The target was a response regulator from Pedobacter.

Target sequence: MGKKILAIDDDIDILSIFQLVLEEDGFEVITSQIGISPEALSLMLPDLILLDINIDGFPKSGVDICTEYKMHKAVEHVPVLLVSSEHNLEMLAASCKANGFLSKPFNITELTNKVKEFVSSEIN

Starting minibinder: MSAEEIADLLREYVDKAKTDRERLILLRYALRLVPLMGGNPTLAGMVQILIDAYERGEADDADDEEAIAHIKLVIRIYEMKERRRRRRAQQ

Modelled complex:
């Protein structure tokens, strides 16, 4: 059973990059151009969330969304990676208790290595 | 050159590039394709990082593999956008 990744970013080209790159590595990628409520997230059961900070047309930032997830008992355990071009991304990730971060632009190997830090498809 | 002509060139040569100069030439064509297909700054930035490494003479064997992968990624995104455009034109 492949690991499930939820990618939240208003930019459809970024979501396409995530799908093309990560599905090649055997992950199932679910995409959303808007934020997902903690309740909906608990029904999706992703193994990892890739989360943009600036989500055009949505009332909450990725920092707010991540904070909300980490305060919600049903989903607080789901790892969150902030993927953004924001200045001070490391500080922003710490502020919302995100599990990690990845700066835009990234290369393909940076993306796949970062994802694999939080989801394992191997049995050793 | 049109977007399709650039894409054709990339498809033909991506697996044939043997030298840093050849890879740099293909990366430059890939970078030109991005705006022609309505691409975005992140995709362009991903390609530009590699161009910068080759231009500075700092590219290594890992960068060579990355160059091929990124050129292919640009081609695949172009193809997805073109399939979507063709479907709309047929309605």
């Amino acid at each position: 059973m492949g690991k499930k990744i939820l990618a939240i970013d208003d930019d459809i080209d970024i979501l396409s990059i995530f799908q093309l790159v990560l599905e090649e590595d055997g992950f199932e990628v679910i995409t959303s151009q808007i934020g997902i409520s903690p309740e909906a997230l608990s029904l999706m059961l992703p193994d990892l969330i890739l989360l943009d900070i600036n989500i055009d047309g949505f009332p909450k930032s990725g920092v707010d969304i991540c904070t909300e997830y980490k305060m919600h008992k049903a989903v607080e355990h789901v790892p969150v990676l902030l993927v953004s071009s924001e200045h001070n991304l490391e500080m922003l990730a710490a502020s919302c208790k995100a599990n990690g971060f990845l700066s835009k632009p990234f290369n393909i190997t940076e993306l796949t290595n970062k994802v694999k830090e939080f989801v394992s498809s191997e049995i050793n | 050159m049109s977007a399709e002509e650039i894409a054709d060139l990339l498809r033909e040569y991506v697996d044939k590039a043997k030298t840093d100069r050849e890879r740099l030439i293909l990366l430059r064509y890939a970078l030109r394709l991005v705006p022609l297909m309505g691409g975005n700054p992140t995709l362009a930035g991903m390609v530009q990082i590699l161009i910068d490494a080759y231009e500075r003479g700092e590219a290594d064997d890992a960068d060579d593999e990355e160059a091929i992968a990124h050129i292919k990624l640009v081609i695949r995104i172009y193809e997805m956008k073109e399939r979507r455009r063709r479907r709309r034109a047929q309605q």

However plausible they may seem, the structures and binding effects described here were computed, not measured.

The first candidate, R76D, was predicted to be harmful. In the starting design, R76 on the binder's helix 4 rested against the target's L20, and the aspartate did too, so the contacts alone did not explain the drop. Placing a negative charge near the target's acidic E24 may have contributed.

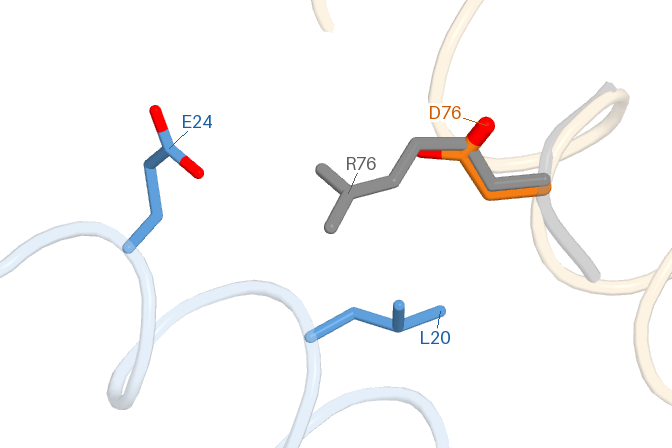
R76D beside the target's L20 and E24, with the old side chain in gray, the new one in orange and target residues in blue. The close-ups each come from a single predicted structure, whose polar contacts are dashed; a bond that most other predictions lack is treated as absent in the text.

Next came E66K, also on helix 4, and the prediction was that it would be harmful. The glutamate had hydrogen-bonded to both the backbone and the side chain of the target's T109, whereas lysine only brushed N107 and T109. Lysine cannot accept hydrogen bonds as a carboxylate does, which probably accounted for the loss.

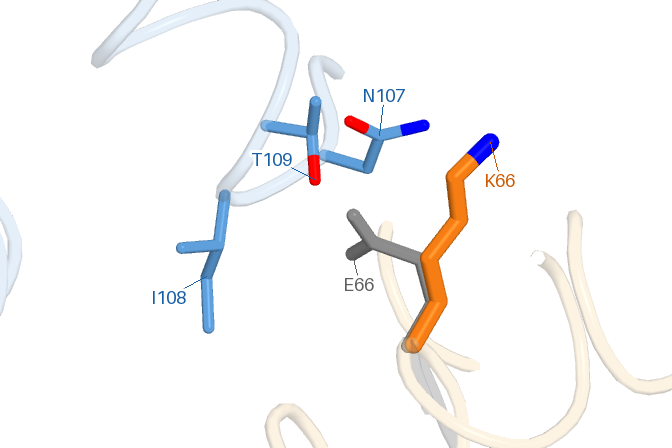
E66K with the target's N107, I108 and T109.

G45W, on the binder's helix 3, was predicted to be very harmful. The glycine had sat just within reach of the target's P105, and with tryptophan there the complex had no reliable modelled arrangement. Most likely the helix ran too close to the target to fit a large ring.

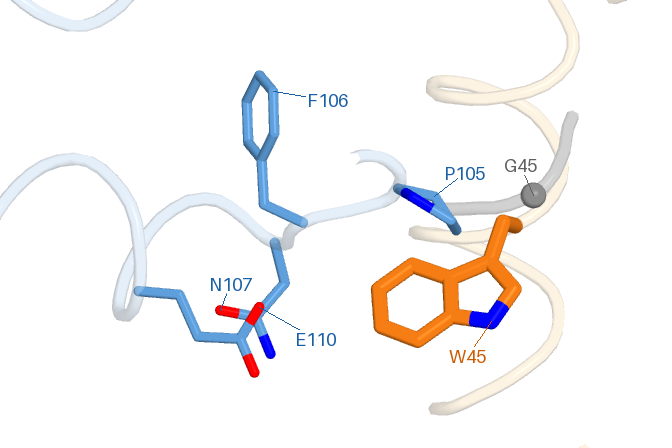
G45W near the target's P105, F106, N107 and E110.

The mutation L73E came out as very harmful in the prediction. From helix 4, the leucine had nestled among the target's I17, L20, V21 and I108, and the glutamate variant could not be placed on the target with confidence. Burying a charge among such greasy side chains is costly, a likely reason for the result.

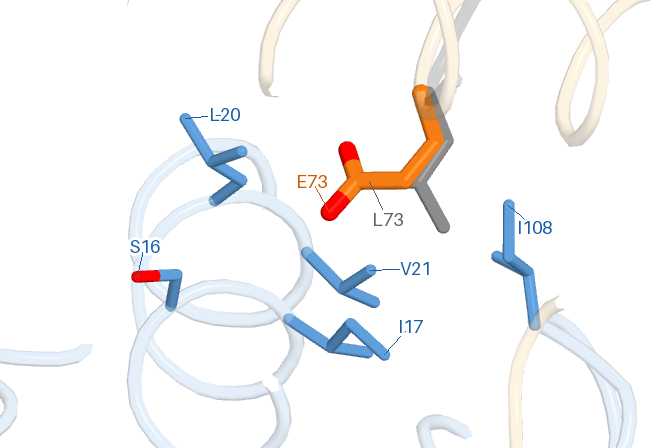
L73E laid onto the earlier design's pose, with the target's S16, I17, L20, V21 and I108.

At the same position, L73V was predicted to be harmful, though less so than glutamate. Valine kept the hydrophobic character but only grazed the target's I17, L20, V21 and I108. This patch seemed to need a side chain with enough reach as well as the right chemistry.

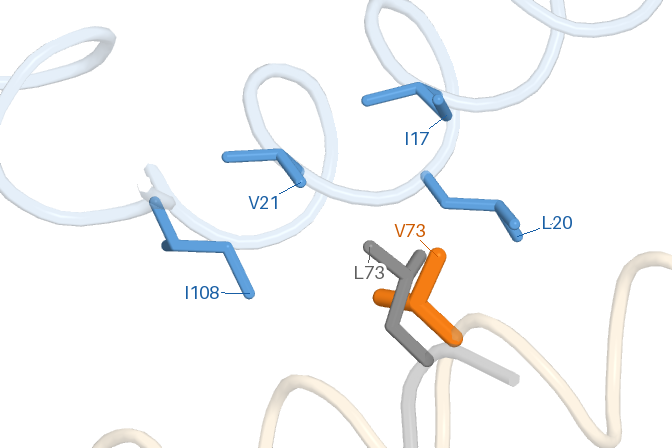
L73V facing the target's I17, L20, V21 and I108.

One candidate paired N40R with M46R, a combination predicted to be very harmful. N40, in the binder loop before helix 3, had hydrogen-bonded to the target's D11 and leaned on D13, while M46 on helix 3 had covered the target's I17 and F106. With both arginines, no dependable pose emerged. A charge against that hydrophobic surface was a plausible problem, but the two mutations could not be judged separately.

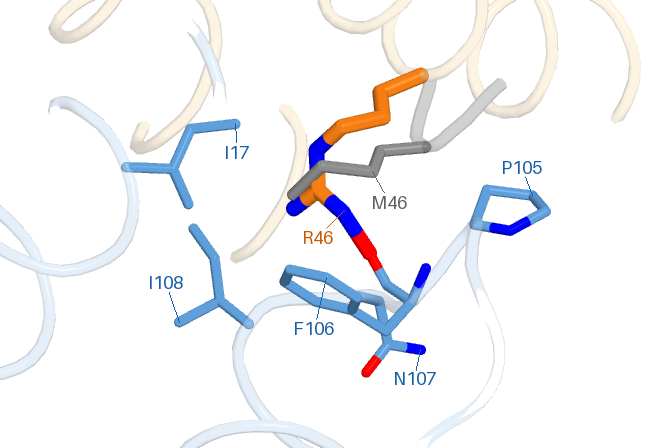
M46R with the target's I17, P105, F106, N107 and I108.

N40R combined with R84Q was predicted to be harmful. The binder's R40 formed a salt bridge with the target's D13 but lacked the hydrogen bond to D11, and Q84 on helix 4 lost the arginine's faint touch on the target's I12. The binder's T42, I77 and M80 also came away from the target's K104, I17 and L20, respectively. The new salt bridge apparently did not make up for these losses.

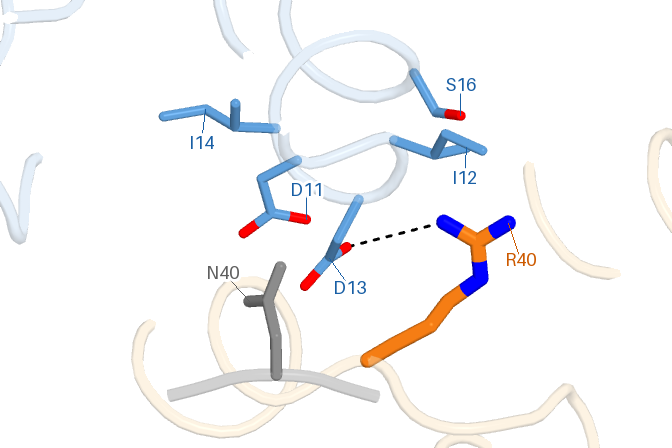
N40R among the target's D11, I12, D13, I14 and S16.

For L43F together with M80Q, the predicted effect was harmful. On helix 3, phenylalanine lay against the target's I17 as leucine had, but on helix 4 the glutamine only skimmed the target's S16 and L20, where methionine had packed. The binder's H70 also lost its hydrogen bond to the target's I108 backbone, and its I77 left the target's I17. Looser packing was a reasonable explanation, with neither mutation singled out.

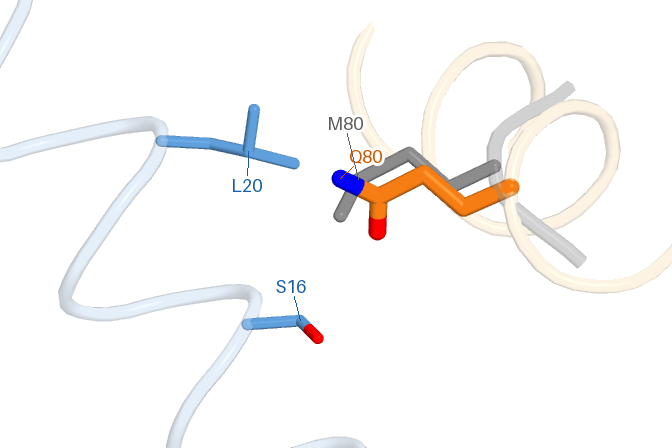
M80Q next to the target's S16 and L20.

H70T was predicted to be very helpful. The histidine on helix 4 had pressed against the target's N107 and I108 and hydrogen-bonded to the I108 backbone, while threonine hardly reached I108. The gains appeared elsewhere: the binder's E66 now packed against I108 and bonded to its backbone, and the binder's T42 met the target's F106. Removing the bulky ring may have let its neighbors settle into better positions. This candidate became the current lead.

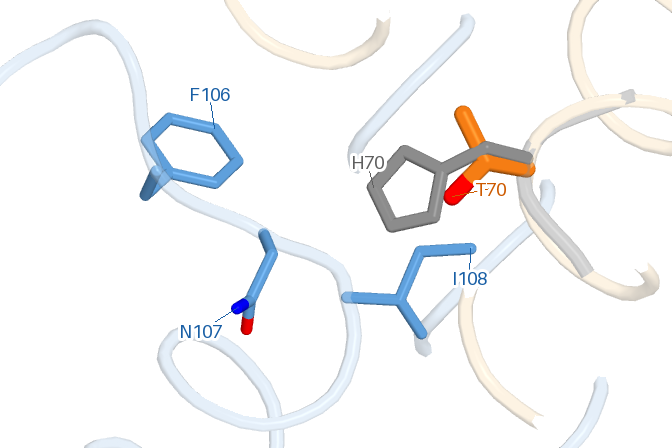
H70T with the target's F106, N107 and I108.

Adding L43E and R84Q to that lead was predicted to be very harmful. The glutamate traded leucine's contact with the target's I17 for a position near the like-charged D13. In this lead, R84 had touched the target's I12 and hydrogen-bonded to S16, and glutamine did neither. The binder's N40, T42 and M46 also lost packing against the target's D13, K104 and F106, respectively. Charge repulsion was a likely factor, though its share was unresolved.

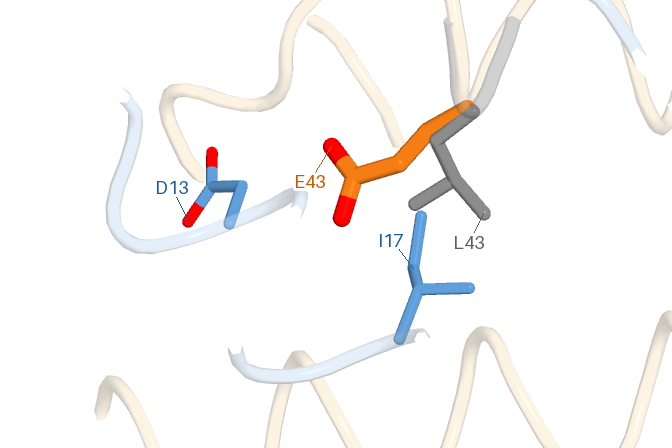
L43E beside the target's D13 and I17.

The conservative swap I49V, on helix 3, was harmful according to the prediction. Isoleucine had reached the target's P105, but valine, one carbon shorter, made no lasting contact with the target. Losing that touch on the proline ring may have been the cost.

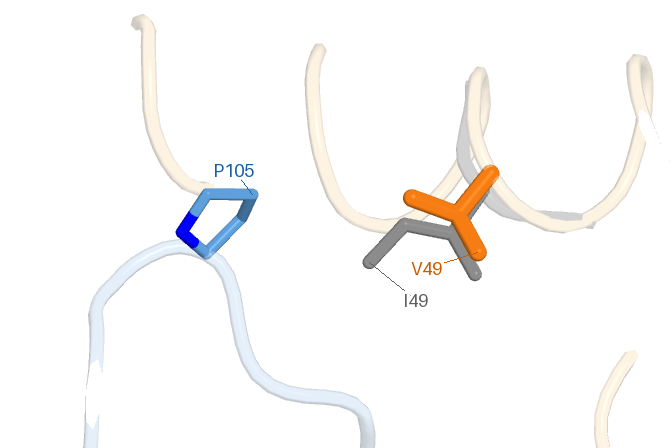
I49V and the target's P105.

E66Y was predicted to be very harmful. Tyrosine packed against the target's T109 and kept a hydrogen bond to it, but gave up the glutamate's bonds to the backbone of I108 and T109 and its packing on N107 and I108. A new contact between the binder's I49 and the target's F106 did not compensate. As with lysine, the result suggested that a carboxylate suited the exposed backbone at the start of this target helix.

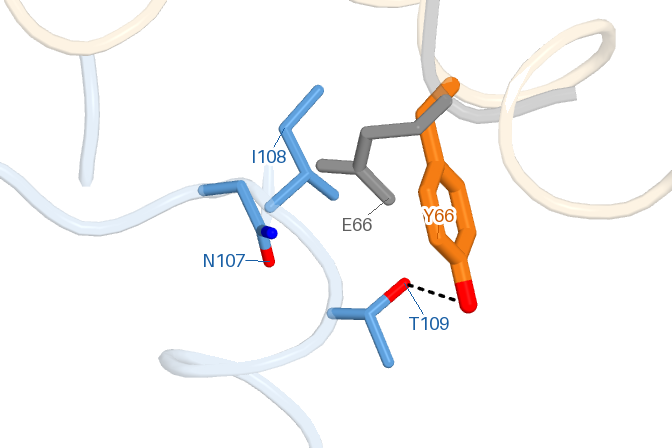
E66Y against the target's N107, I108 and T109.

With L73A, the predicted outcome was very harmful. Of the hydrophobic patch that leucine had filled, alanine kept only a glancing contact with the target's L20. The binder's T42, L43 and M80 also lost hold of the target's F106, I17 and L20, respectively, although its N40 gained a hydrogen bond to D13. The leucine thus appeared to help seat both binder helices.

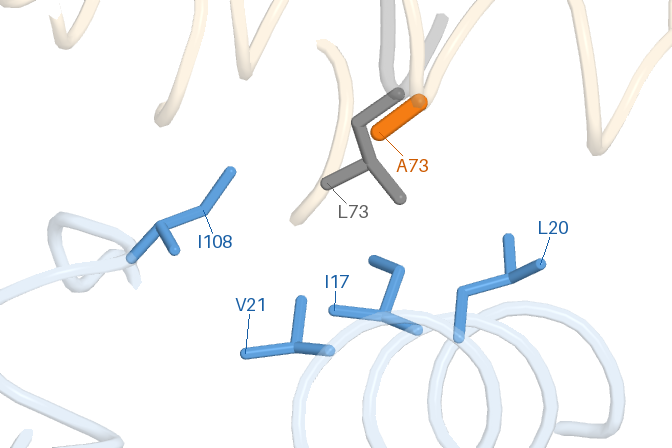
L73A opposite the target's I17, L20, V21 and I108.

I77M, on helix 4, was predicted to be helpful. In the current lead, isoleucine had packed only against the target's I17, whereas methionine stretched across D13, S16, I17 and L20. The binder's T42 also gained a contact with the target's P105. A longer, flexible side chain probably followed the surface of the target helix better than a branched one. The current lead now carried H70T and I77M.

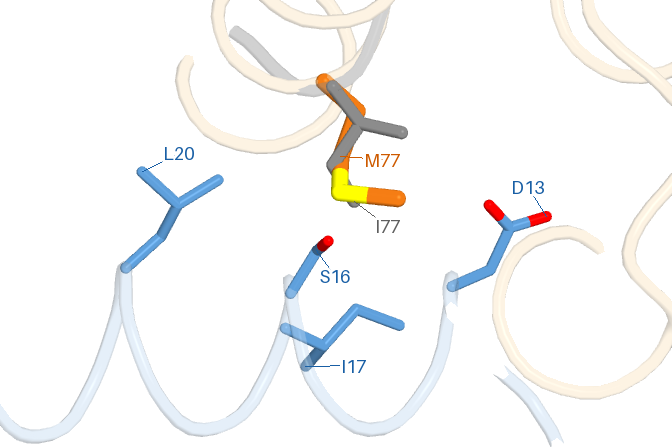
I77M along the target's D13, S16, I17 and L20.

The prediction for N40Y was that it would be very harmful. Tyrosine still lay against the target's D13 but lost the hydrogen bond to D11, and the binder's nearby T42 slipped off the target's K104 and P105. Like arginine, the larger side chain seemed unable to reproduce the asparagine's close polar fit.

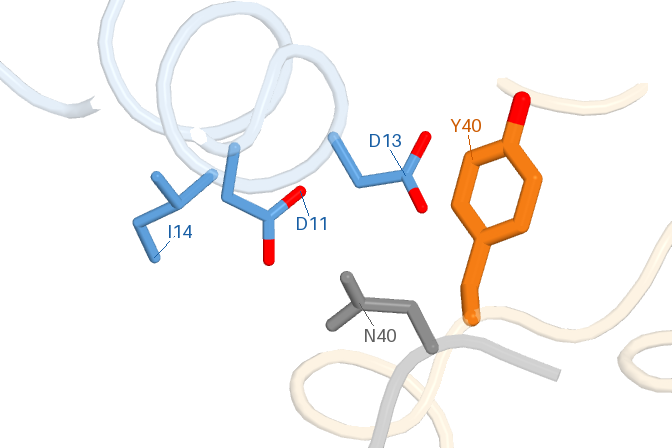
N40Y with the target's D11, D13 and I14.

A candidate carrying both I49N and A69K was predicted to be helpful. On helix 4, lysine packed against the target's I108, which alanine had scarcely reached, presumably using the hydrocarbon part of its side chain. On helix 3, asparagine kept only a light touch on the target's P105. Given the earlier I49V result, the lysine may have outweighed a loss at position 49, but neither mutation was tested alone. Both joined the current lead.

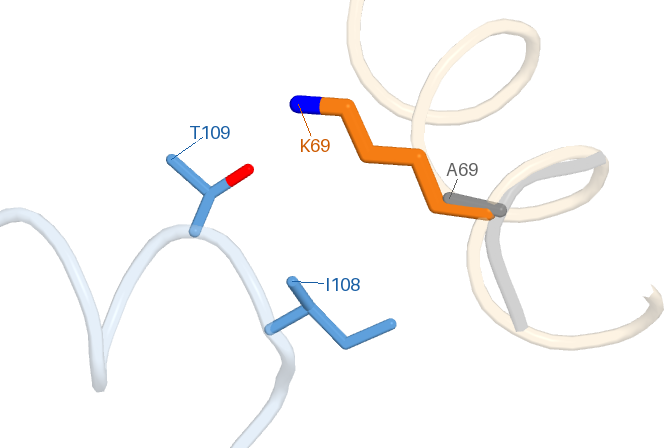
A69K by the target's I108 and T109.

N40D was predicted to be very harmful. The binder's aspartate packed against the target's D13 and I14 and made a backbone hydrogen bond with D13, but it put a negative charge beside D11, where asparagine had formed a hydrogen bond. The binder's L73 also lost contact with the target's I17. Since the two side chains are nearly the same size, swapping a donor for a repelling charge was the likely cause.

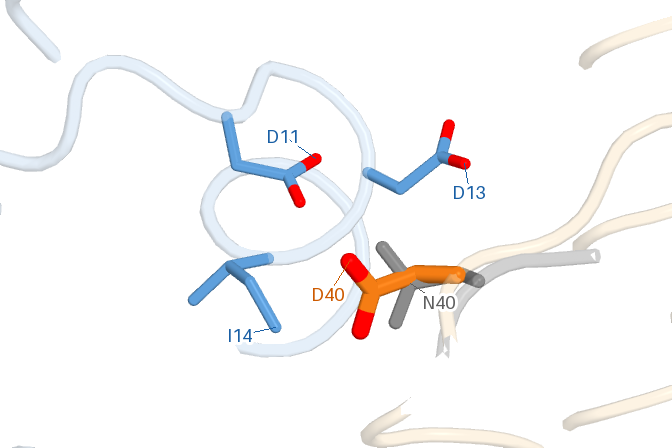
N40D near the target's D11, D13 and I14.

R84K was predicted to be harmless, leaving things about where they were. In the current lead, the arginine on helix 4 no longer held any steady contact with the target, and lysine made none either. The mutation was not carried forward.

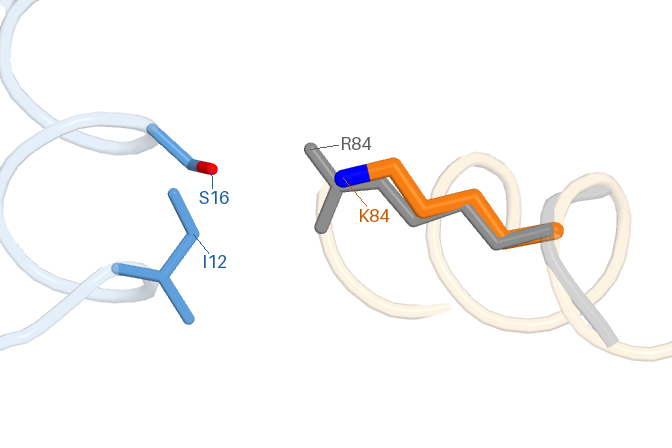
R84K with the target's I12 and S16.

Placing leucine on helix 3 with G45L was predicted to be very harmful. It packed against the target's P105, while the binder's M46 gained contact with the target's N107 and its R84 hydrogen-bonded to S16. However, the binder's T42 lost the target's K104 and F106, and M46 lost F106 too. Together with G45W, this suggested that bulk here wedged helix 3 out of place.

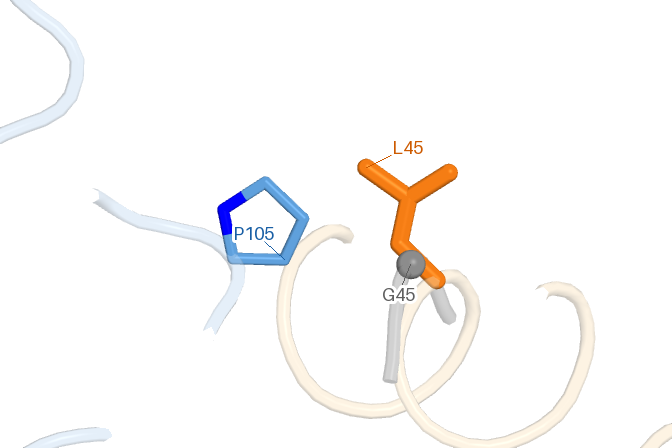
G45L against the target's P105.

The best design overall carried I49N, A69K, H70T and I77M. Its predicted binding was far better than that of the starting design, and its interface was modelled with confidence.

Final sequence: MSAEEIADLLREYVDKAKTDRERLILLRYALRLVPLMGGNPTLAGMVQNLIDAYERGEADDADDEEAIKTIKLVIRMYEMKERRRRRRAQQ

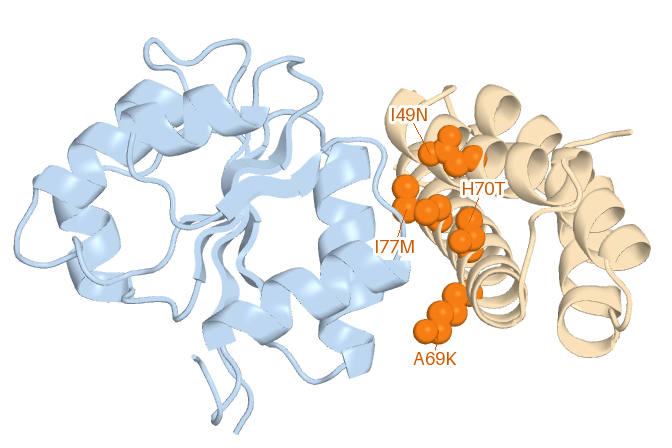
The whole final complex, with the target in pale blue, the binder in pale orange and the side chains that differ from the start as orange spheres.

The predictions favored a binder that filled the target's hydrophobic patch of I17, L20, V21 and I108. Leucine at binder position 73 did this best among the residues tried, with shorter or charged replacements faring worse. Beside it, flexible methionine was preferred at 77. The binder's L43, M46 and M80 added nonpolar packing on the target's I17, F106 and S16, respectively, and K69 reached I108, although these positions were only changed in pairs. Helix 3 appeared to need glycine at 45 so that T42 could lie against the target's I14 and its K104 to F106 loop.

Around that core, the predictions favored specific polar partners: asparagine at binder position 40 to bond with the target's D11, and glutamate at 66 to bond with the backbone of the target's I108 and T109, with threonine preferred over the bulkier histidine at 70. The binder's R76 and K81 formed salt bridges with the target's E24 and D13, while position 84 accepted lysine as readily as arginine. The changes to avoid were acidic residues near the target's D11, D13 or E24, charge or lost reach in the hydrophobic patch, and bulk at position 45, even when it added a contact of its own.